# Designing a minibinder for an Actinoplanes DUF2255 protein

The target is a DUF2255 family protein from Actinoplanes, or possibly one domain of it. Its site spans strands, loops and helices, mixing aromatic surfaces with charged and polar groups.

Target sequence: MASLLAYLRDTDTVLIEAGHHRTPIWAVEADGAGYIRSSHGTASAWYRRVSAEGRLSFVTPDGPVPVTVSLVEDDATRDAVDRAYEAKYGDQPRFLPLLVGPPARATTMRVVPVSPAGLVPPADGSR

The starting binder has 65 residues, with two helices joined by a loop.

Starting sequence: MKTKEEKKEATKEYYEGDLKNLIADLKMFIEQAKENPKAAKNAKYQLEYLKEMLEDFKKELEKLN

Predicted structure:
């Protein structure tokens, strides 16, 4: 089975699901971890929904892959993510600035797969 | 406590913002699609999402009439 990271490296536009809606986004792998950004910054409704819920699912050919989402605040990681976007999307010169410009950079989020065998209750509450 | 008119305006702002962004991206990808297969694929996904958002917008506005 191909890993989530391989899917993120090999697929130009990835599809996520949050709530009832599927959204095309652009994602990268950097230093063994997965990252996403909102090309339109913090104003986009999908970003606000994902940020508030702290999770999303990638819609892959092998089925959904649920992940947790956390904001990246350090510049060193944001710089590494910039380089990963430049490497992956550098052949789209009109699009690339939307991914590495300041509004998108500020929305950098790490995505971590949720293990099916070891699922943990949501962090915002316990049952 | 929001009035019906305030809820309708907030709903319009929510969807219009994302619709505006989708349309801007779509225009950019269509412009580049002649020379870039990745831009053509991106335009296809944006069109699919636009359809879903329009159906949601319509449904939400119908609740407020």
């Amino acid at each position: 089975m191909a890993s989530l990271l391989a899917y993120l490296r090999d697929t130009d536009t990835v599809l996520i699901e949050a709530g009832h809606h599927r959204t095309p986004i652009w994602a990268v792998e950097a230093d063994g971890a997965g990252y996403i950004r909102s090309s339109h910054g913090t104003a986009s409704a999908w970003y606000r929904r994902v940020s508030a819920e702290g999770r999303l699912s990638f819609v892959t050919p092998d089925g959904p892959v649920p992940v947790t989402v956390s904001l990246v605040e350090d510049d060193a990681t944001r710089d590494a993510v910039d380089r990963a976007y430049e490497a992956k999307y550098g052949d789209q010169p009109r699009f690339l600035p939307l991914l590495v410009g300041p509004p998108a950079r500020a929305t950098t989020m790490r995505v971590v797969p949720v293990s099916p065998a070891g699922l943990v209750p949501p962090a915002d509450g316990s049952r | 406590m929001k009035t019906k008119e305030e809820k309708k305006e907030a709903t319009k702002e929510y969807y219009e913002g994302d619709l505006k962004n989708l349309i801007a991206d779509l225009k950019m990808f269509i412009e580049q699609a002649k020379e870039n297969p990745k831009a053509a694929k991106n335009a296809k996904y944006q069109l699919e999402y636009l359809k879903e958002m329009l159906e949601d917008f319509k449904k939400e506005l119908e609740k407020l009439n």

All structures and outcomes here are computed, and none has been tested in the laboratory. Each candidate makes one substitution in the best design so far and is compared with it.

## Candidate 1: D56N

Problem: What happens when D56N removes a negative charge from the binder's second helix?

Solution: Predicted affinity is about the same. D56 hydrogen-bonds to and rests against target H21, whereas asparagine makes no lasting contact. Binder Y15 takes over both interactions, which may compensate. The starting design stays.

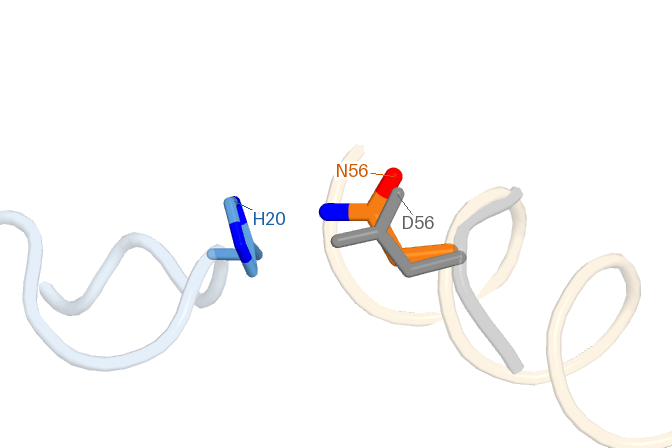
D56N near target H20, with the old binder overlaid on the new pose, the old side chain gray, the new one orange and target residues blue. Throughout, dashed lines are the polar contacts of just the one model drawn; a bond that most other predictions lack is treated as absent in the text.

## Candidate 2: D56A

Problem: Can the same position be cut back to a methyl group with D56A?

Solution: The substitution is predicted to be harmless, but brings no gain and is not kept. Alanine only grazes target H21, while binder Y15 again packs against that ring. The aspartate's hydrogen bond appears dispensable.

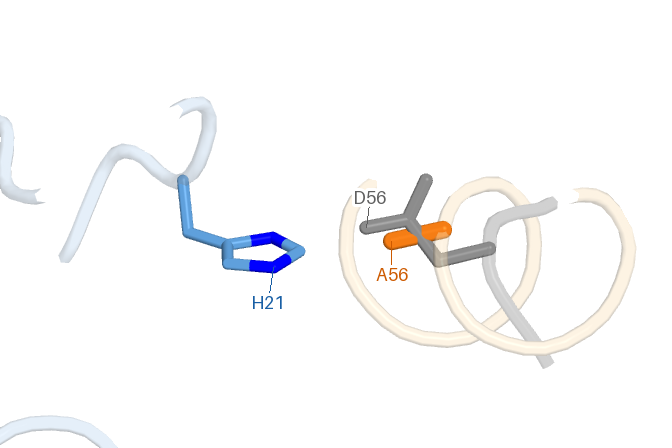
D56A beside target H21.

## Candidate 3: E52N

Problem: How does the shorter, neutral side chain of E52N fare in the second helix?

Solution: This is an equally good predicted binder, so the starting design remains. E52 hydrogen-bonds to the backbone of target R22, while asparagine has no stable partner. That bond probably contributes little, as is common where water competes.

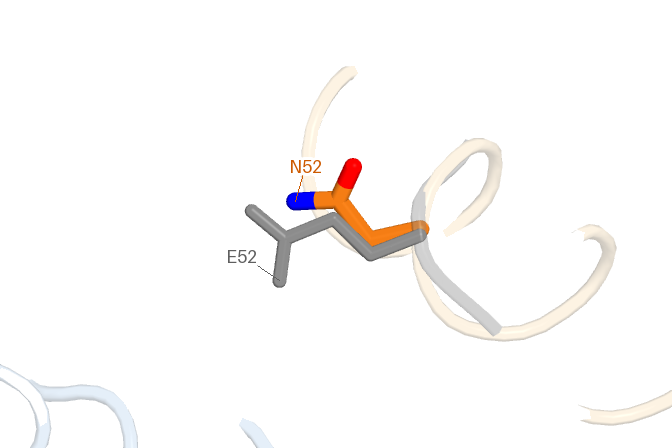
E52N, with the old binder overlaid on the new pose and no target residue near enough to draw.

## Candidate 4: F29Y

Problem: F29Y adds a hydroxyl to a ring in the first helix. What follows?

Solution: Predicted affinity is lower, and the substitution is dropped. F29 lies against target W26 and F95, but with tyrosine the binder cannot be placed reliably. A hydroxyl may be costly to bury among these aromatic rings.

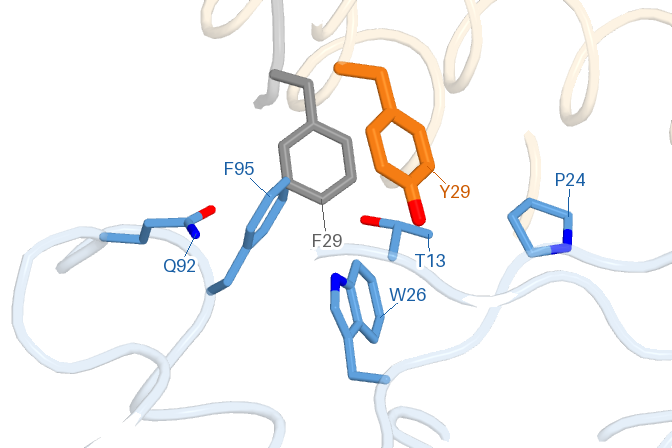
F29Y among target T13, P24, W26, Q92 and F95.

## Candidate 5: K38R

Problem: Does K38R, early in the second helix, differ from the lysine it replaces?

Solution: Predicted affinity hardly moves, so lysine stays. K38 touches target D12, D91 and Q92 and forms a salt bridge with D91. Arginine gives up Q92, keeps that bridge, and adds a bridge to target D12 and a hydrogen bond to the target K88 backbone. Either positive side chain seems to suit this acidic patch.

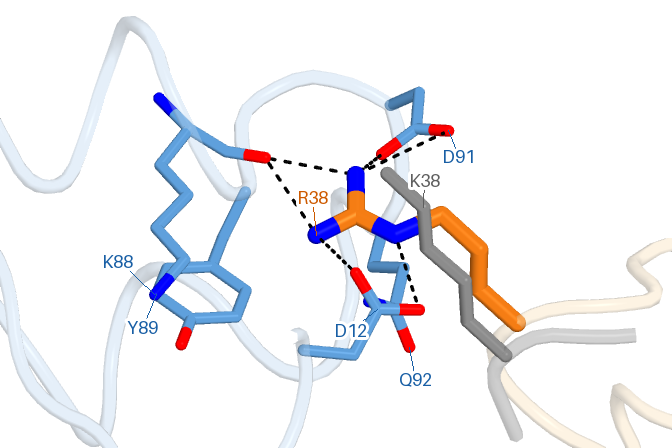
K38R with target D12, K88, Y89, D91 and Q92.

## Candidate 6: Q46M

Problem: What does the more hydrophobic side chain of Q46M do in the second helix?

Solution: It is predicted to be harmless, without advantage, and is set aside. Methionine packs against target P24 and W26, which glutamine merely brushes. However, binder N42 loses its hydrogen bond to target W26, and binder D56 its bond to target H21, perhaps cancelling the gain.

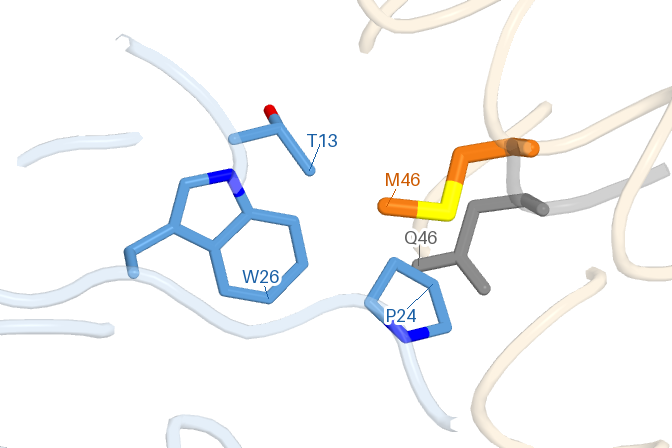
Q46M with target T13, P24 and W26.

## Candidate 7: Y45R

Problem: Y45R exchanges a ring in the second helix for a flexible, positive side chain. What is the result?

Solution: The candidate is a comparable predicted binder and is not adopted. Tyrosine covers target T13 and P24; arginine leaves P24 but still touches T13 and hydrogen-bonds to its backbone. Binder Y49 trades target R22 and T23 for L15, binder Y15 engages target H21, and binder N42 loses its bond to target W26. These changes seem to balance.

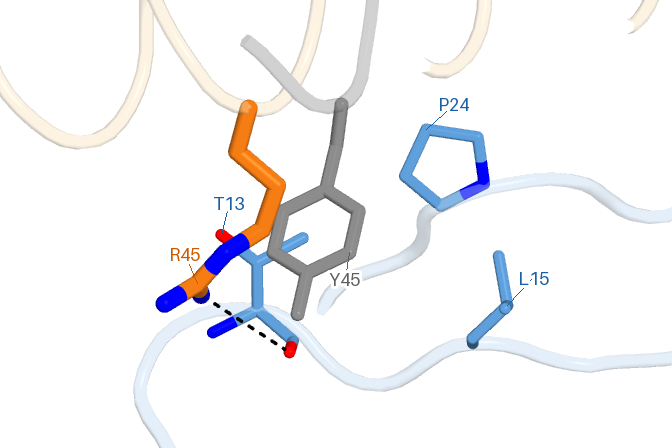
Y45R with target T13, L15 and P24.

## Candidate 8: Y45L

Problem: How does a compact aliphatic side chain, Y45L, do at that position?

Solution: Predicted affinity is higher, and this becomes the best design so far. Leucine keeps only the packing on target T13. Much of the rearrangement resembles that with arginine: binder Y15 meets target H21, binder Y49 trades target T23 for L15, and the bond from binder N42 to target W26 disappears. Here, though, binder D18 also gains a salt bridge with target R49. Leucine may let the whole binder settle more favorably.

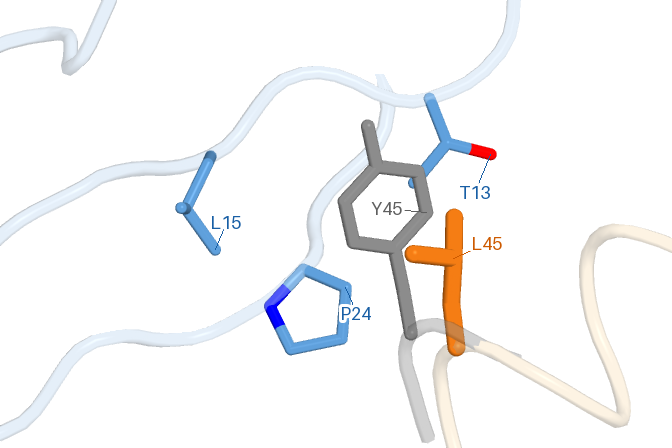
Y45L with target T13, L15 and P24.

## Candidate 9: N42D

Problem: With Y45L in place, what comes of making the second helix more acidic through N42D?

Solution: The substitution is predicted to be harmful and is discarded. N42 hydrogen-bonds to target D12 and T13; with aspartate, the pose is uncertain. Aspartate lacks the amide's hydrogen-bond donor and probably repels target D12.

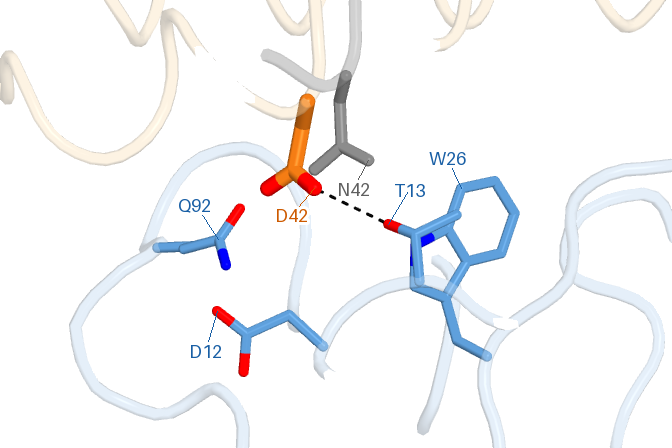
N42D among target D12, T13, W26 and Q92.

## Candidate 10: Q32D

Problem: What is the effect of Q32D, late in the first helix?

Solution: Predicted affinity is essentially unchanged, so glutamine stays. Packing against target R94 becomes a salt bridge, and binder M28, N42 and Y49 gain contacts with target R94, W26 and T23, respectively. Meanwhile, binder Y14 leaves target H21, binder Y49 leaves target L15, and binder D18 loses its bridge to target R49. The new charge pair may simply offset those losses.

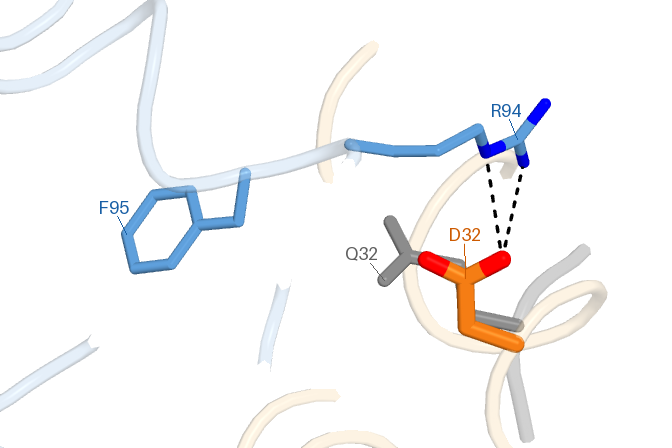
Q32D beside target R94 and F95.

## Candidate 11: D25S

Problem: Can the small hydroxyl of D25S stand in for a carboxylate midway along the first helix?

Solution: This is a poorer predicted binder, and D25 is retained. Aspartate packs against and hydrogen-bonds to target H40, while serine yields no dependable pose. It may lack the reach or charge to hold that histidine.

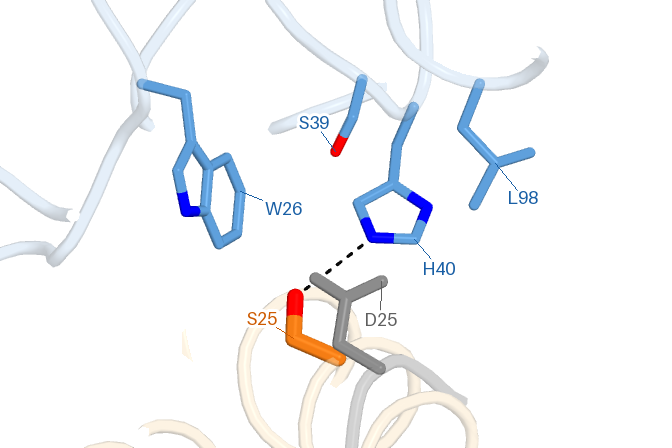
D25S with target W26, S39, H40 and L98.

## Candidate 12: D18F

Problem: What happens when D18F puts an aromatic ring in the first helix?

Solution: Predicted affinity is far lower, and the candidate is rejected. D18 forms a salt bridge with target R49, which phenylalanine cannot do, and the binder's placement becomes unreliable. Either lost charge or added bulk could be responsible.

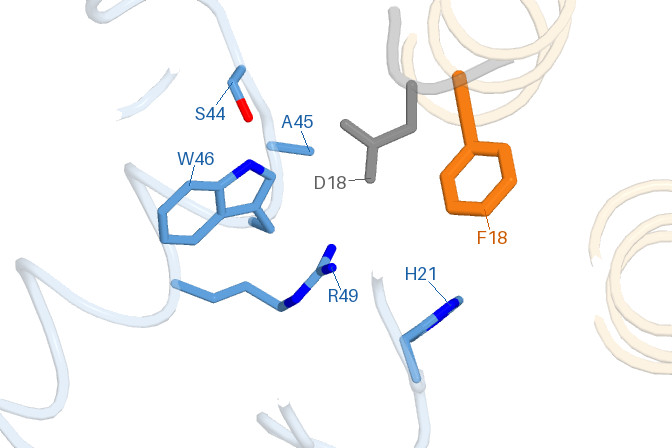
D18F overlaid on the earlier design's pose, with target H21, S44, A45, W46 and R49.

## Candidate 13: D18G

Problem: What if D18G removes that side chain altogether?

Solution: This is a much poorer predicted binder and is not kept. Nothing remains to pair with target R49, and no trustworthy pose emerges. Bulk cannot be the cause here, although glycine may also destabilize the helix.

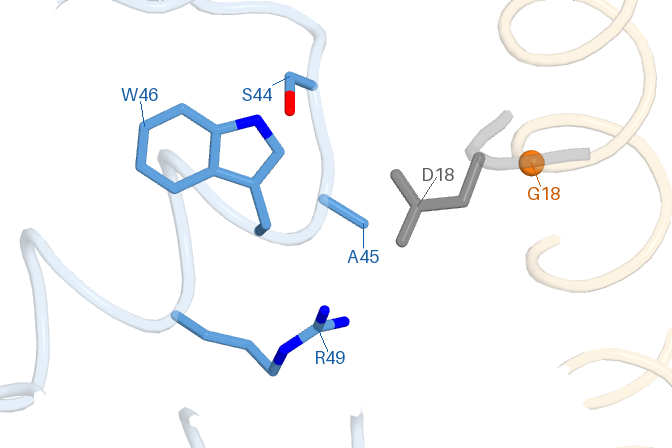
D18G overlaid on the earlier design's pose, with target S44, A45, W46 and R49.

## Candidate 14: D18A

Problem: Alanine is small and favors helices. How does D18A fare?

Solution: It is predicted to be very harmful, so aspartate stays. Alanine cannot bridge to target R49 either, and the pose is again unresolved. Loss of the carboxylate is the simplest explanation for all three substitutions here.

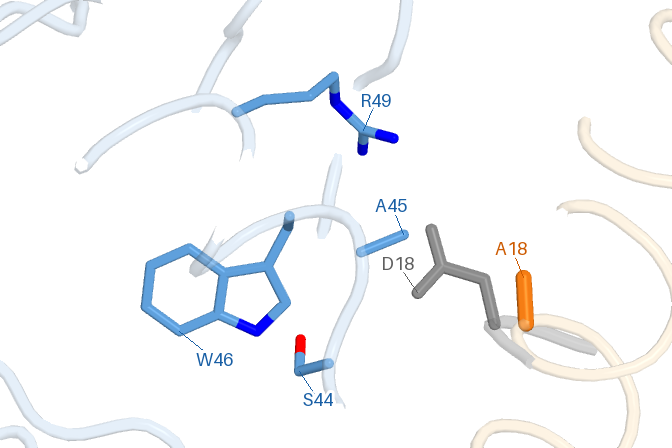
D18A overlaid on the earlier design's pose, with target S44, A45, W46 and R49.

## Candidate 15: N36E

Problem: What does N36E do in the loop between the binder's helices?

Solution: Predicted affinity is lower, and the substitution is left behind. N36 hydrogen-bonds to the backbone of target D91; with glutamate, the binder has no well-defined position. Glutamate cannot normally donate a hydrogen bond, and its charge may repel that aspartate.

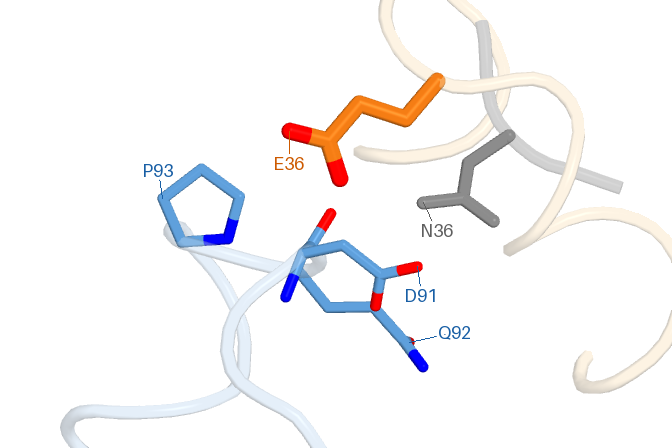
N36E near target D91, Q92 and P93.

## Candidate 16: N21D

Problem: N21D adds a negative charge to the first helix with little change in shape. What follows?

Solution: Predicted affinity is much higher, making this the best design so far. Both side chains pack against target H40, so the contacts do not explain the gain. A carboxylate may suit the electrostatics near target H40 and R49.

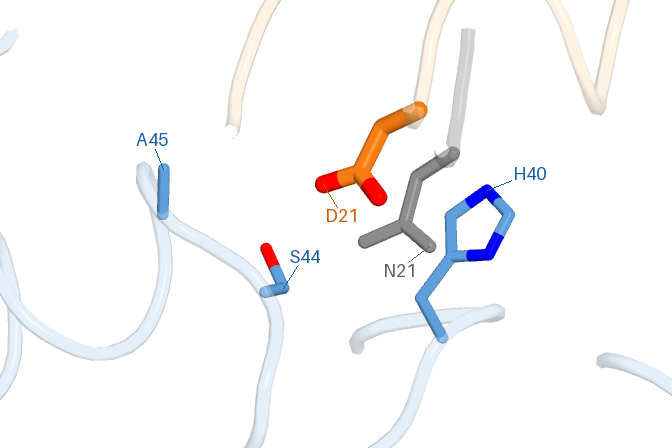
N21D with target H40, S44 and A45.

## Candidate 17: Y49V

Problem: With Y45L and N21D in place, what comes of shrinking a side chain in the second helix through Y49V?

Solution: The candidate is a better predicted binder and is carried forward. Tyrosine touches target L15 and P24, valine only P24. Binder L45 and Q46 now also reach that proline, and binder N42 gains a hydrogen bond to target T13 while losing one to Q92. Binder Y14 slips off target R49. Removing the ring may let the helix sit closer to the target's strand.

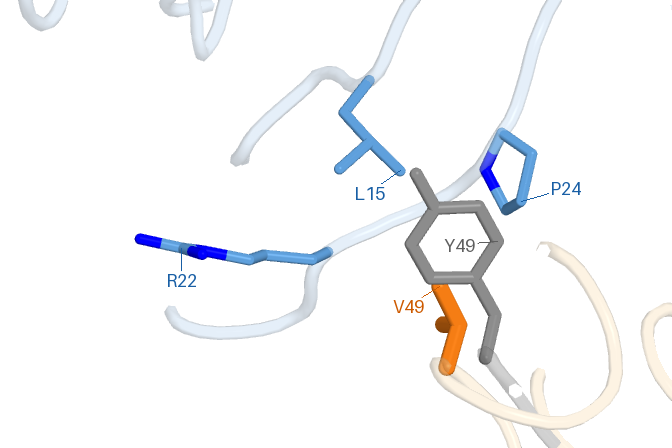
Y49V with target L15, R22 and P24.

## What this target wants from a binder

The best design overall combines N21D, Y45L and Y49V. It is a far better predicted binder than the start, with a confidently modelled interface.

Final sequence: MKTKEEKKEATKEYYEGDLKDLIADLKMFIEQAKENPKAAKNAKLQLEVLKEMLEDFKKELEKLN

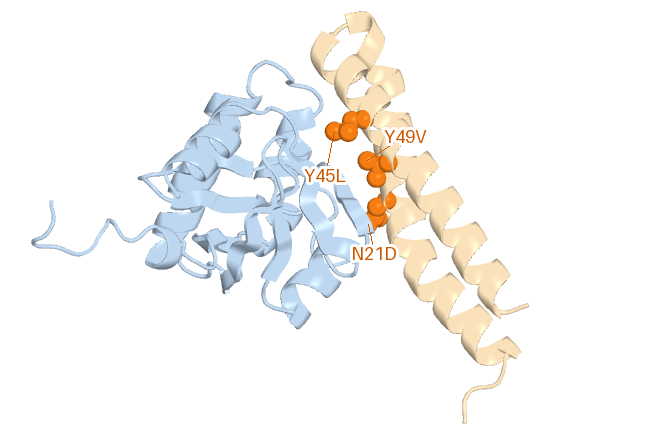
The final complex, with the target pale blue, the binder pale orange and side chains that differ from the start shown as orange spheres.

Along the binder's first helix, the predictions favor aspartates at 18, 21 and 25. In the final model, D18 pairs with target R49 and hydrogen-bonds to target H21, D21 touches target H40 and bonds to the target A45 backbone, and D25 bonds to target H40. Binder F29 supplies a nonpolar ring against target W26 and F95.

Facing target D12 and D91, they favor asparagines at binder positions 36 and 42, with either lysine or arginine at 38. Against target T13 and P24, leucine at binder position 45 and valine at 49 are preferred to tyrosines. Binder positions 32, 46, 52 and 56 tolerate the substitutions tried.

The predictions argue against removing the carboxylate at binder position 18 or 25, adding a hydroxyl at 29, or placing an acid at 36 or 42. They favor charge matched to each patch of the target, and extra contacts alone do not ensure higher predicted affinity.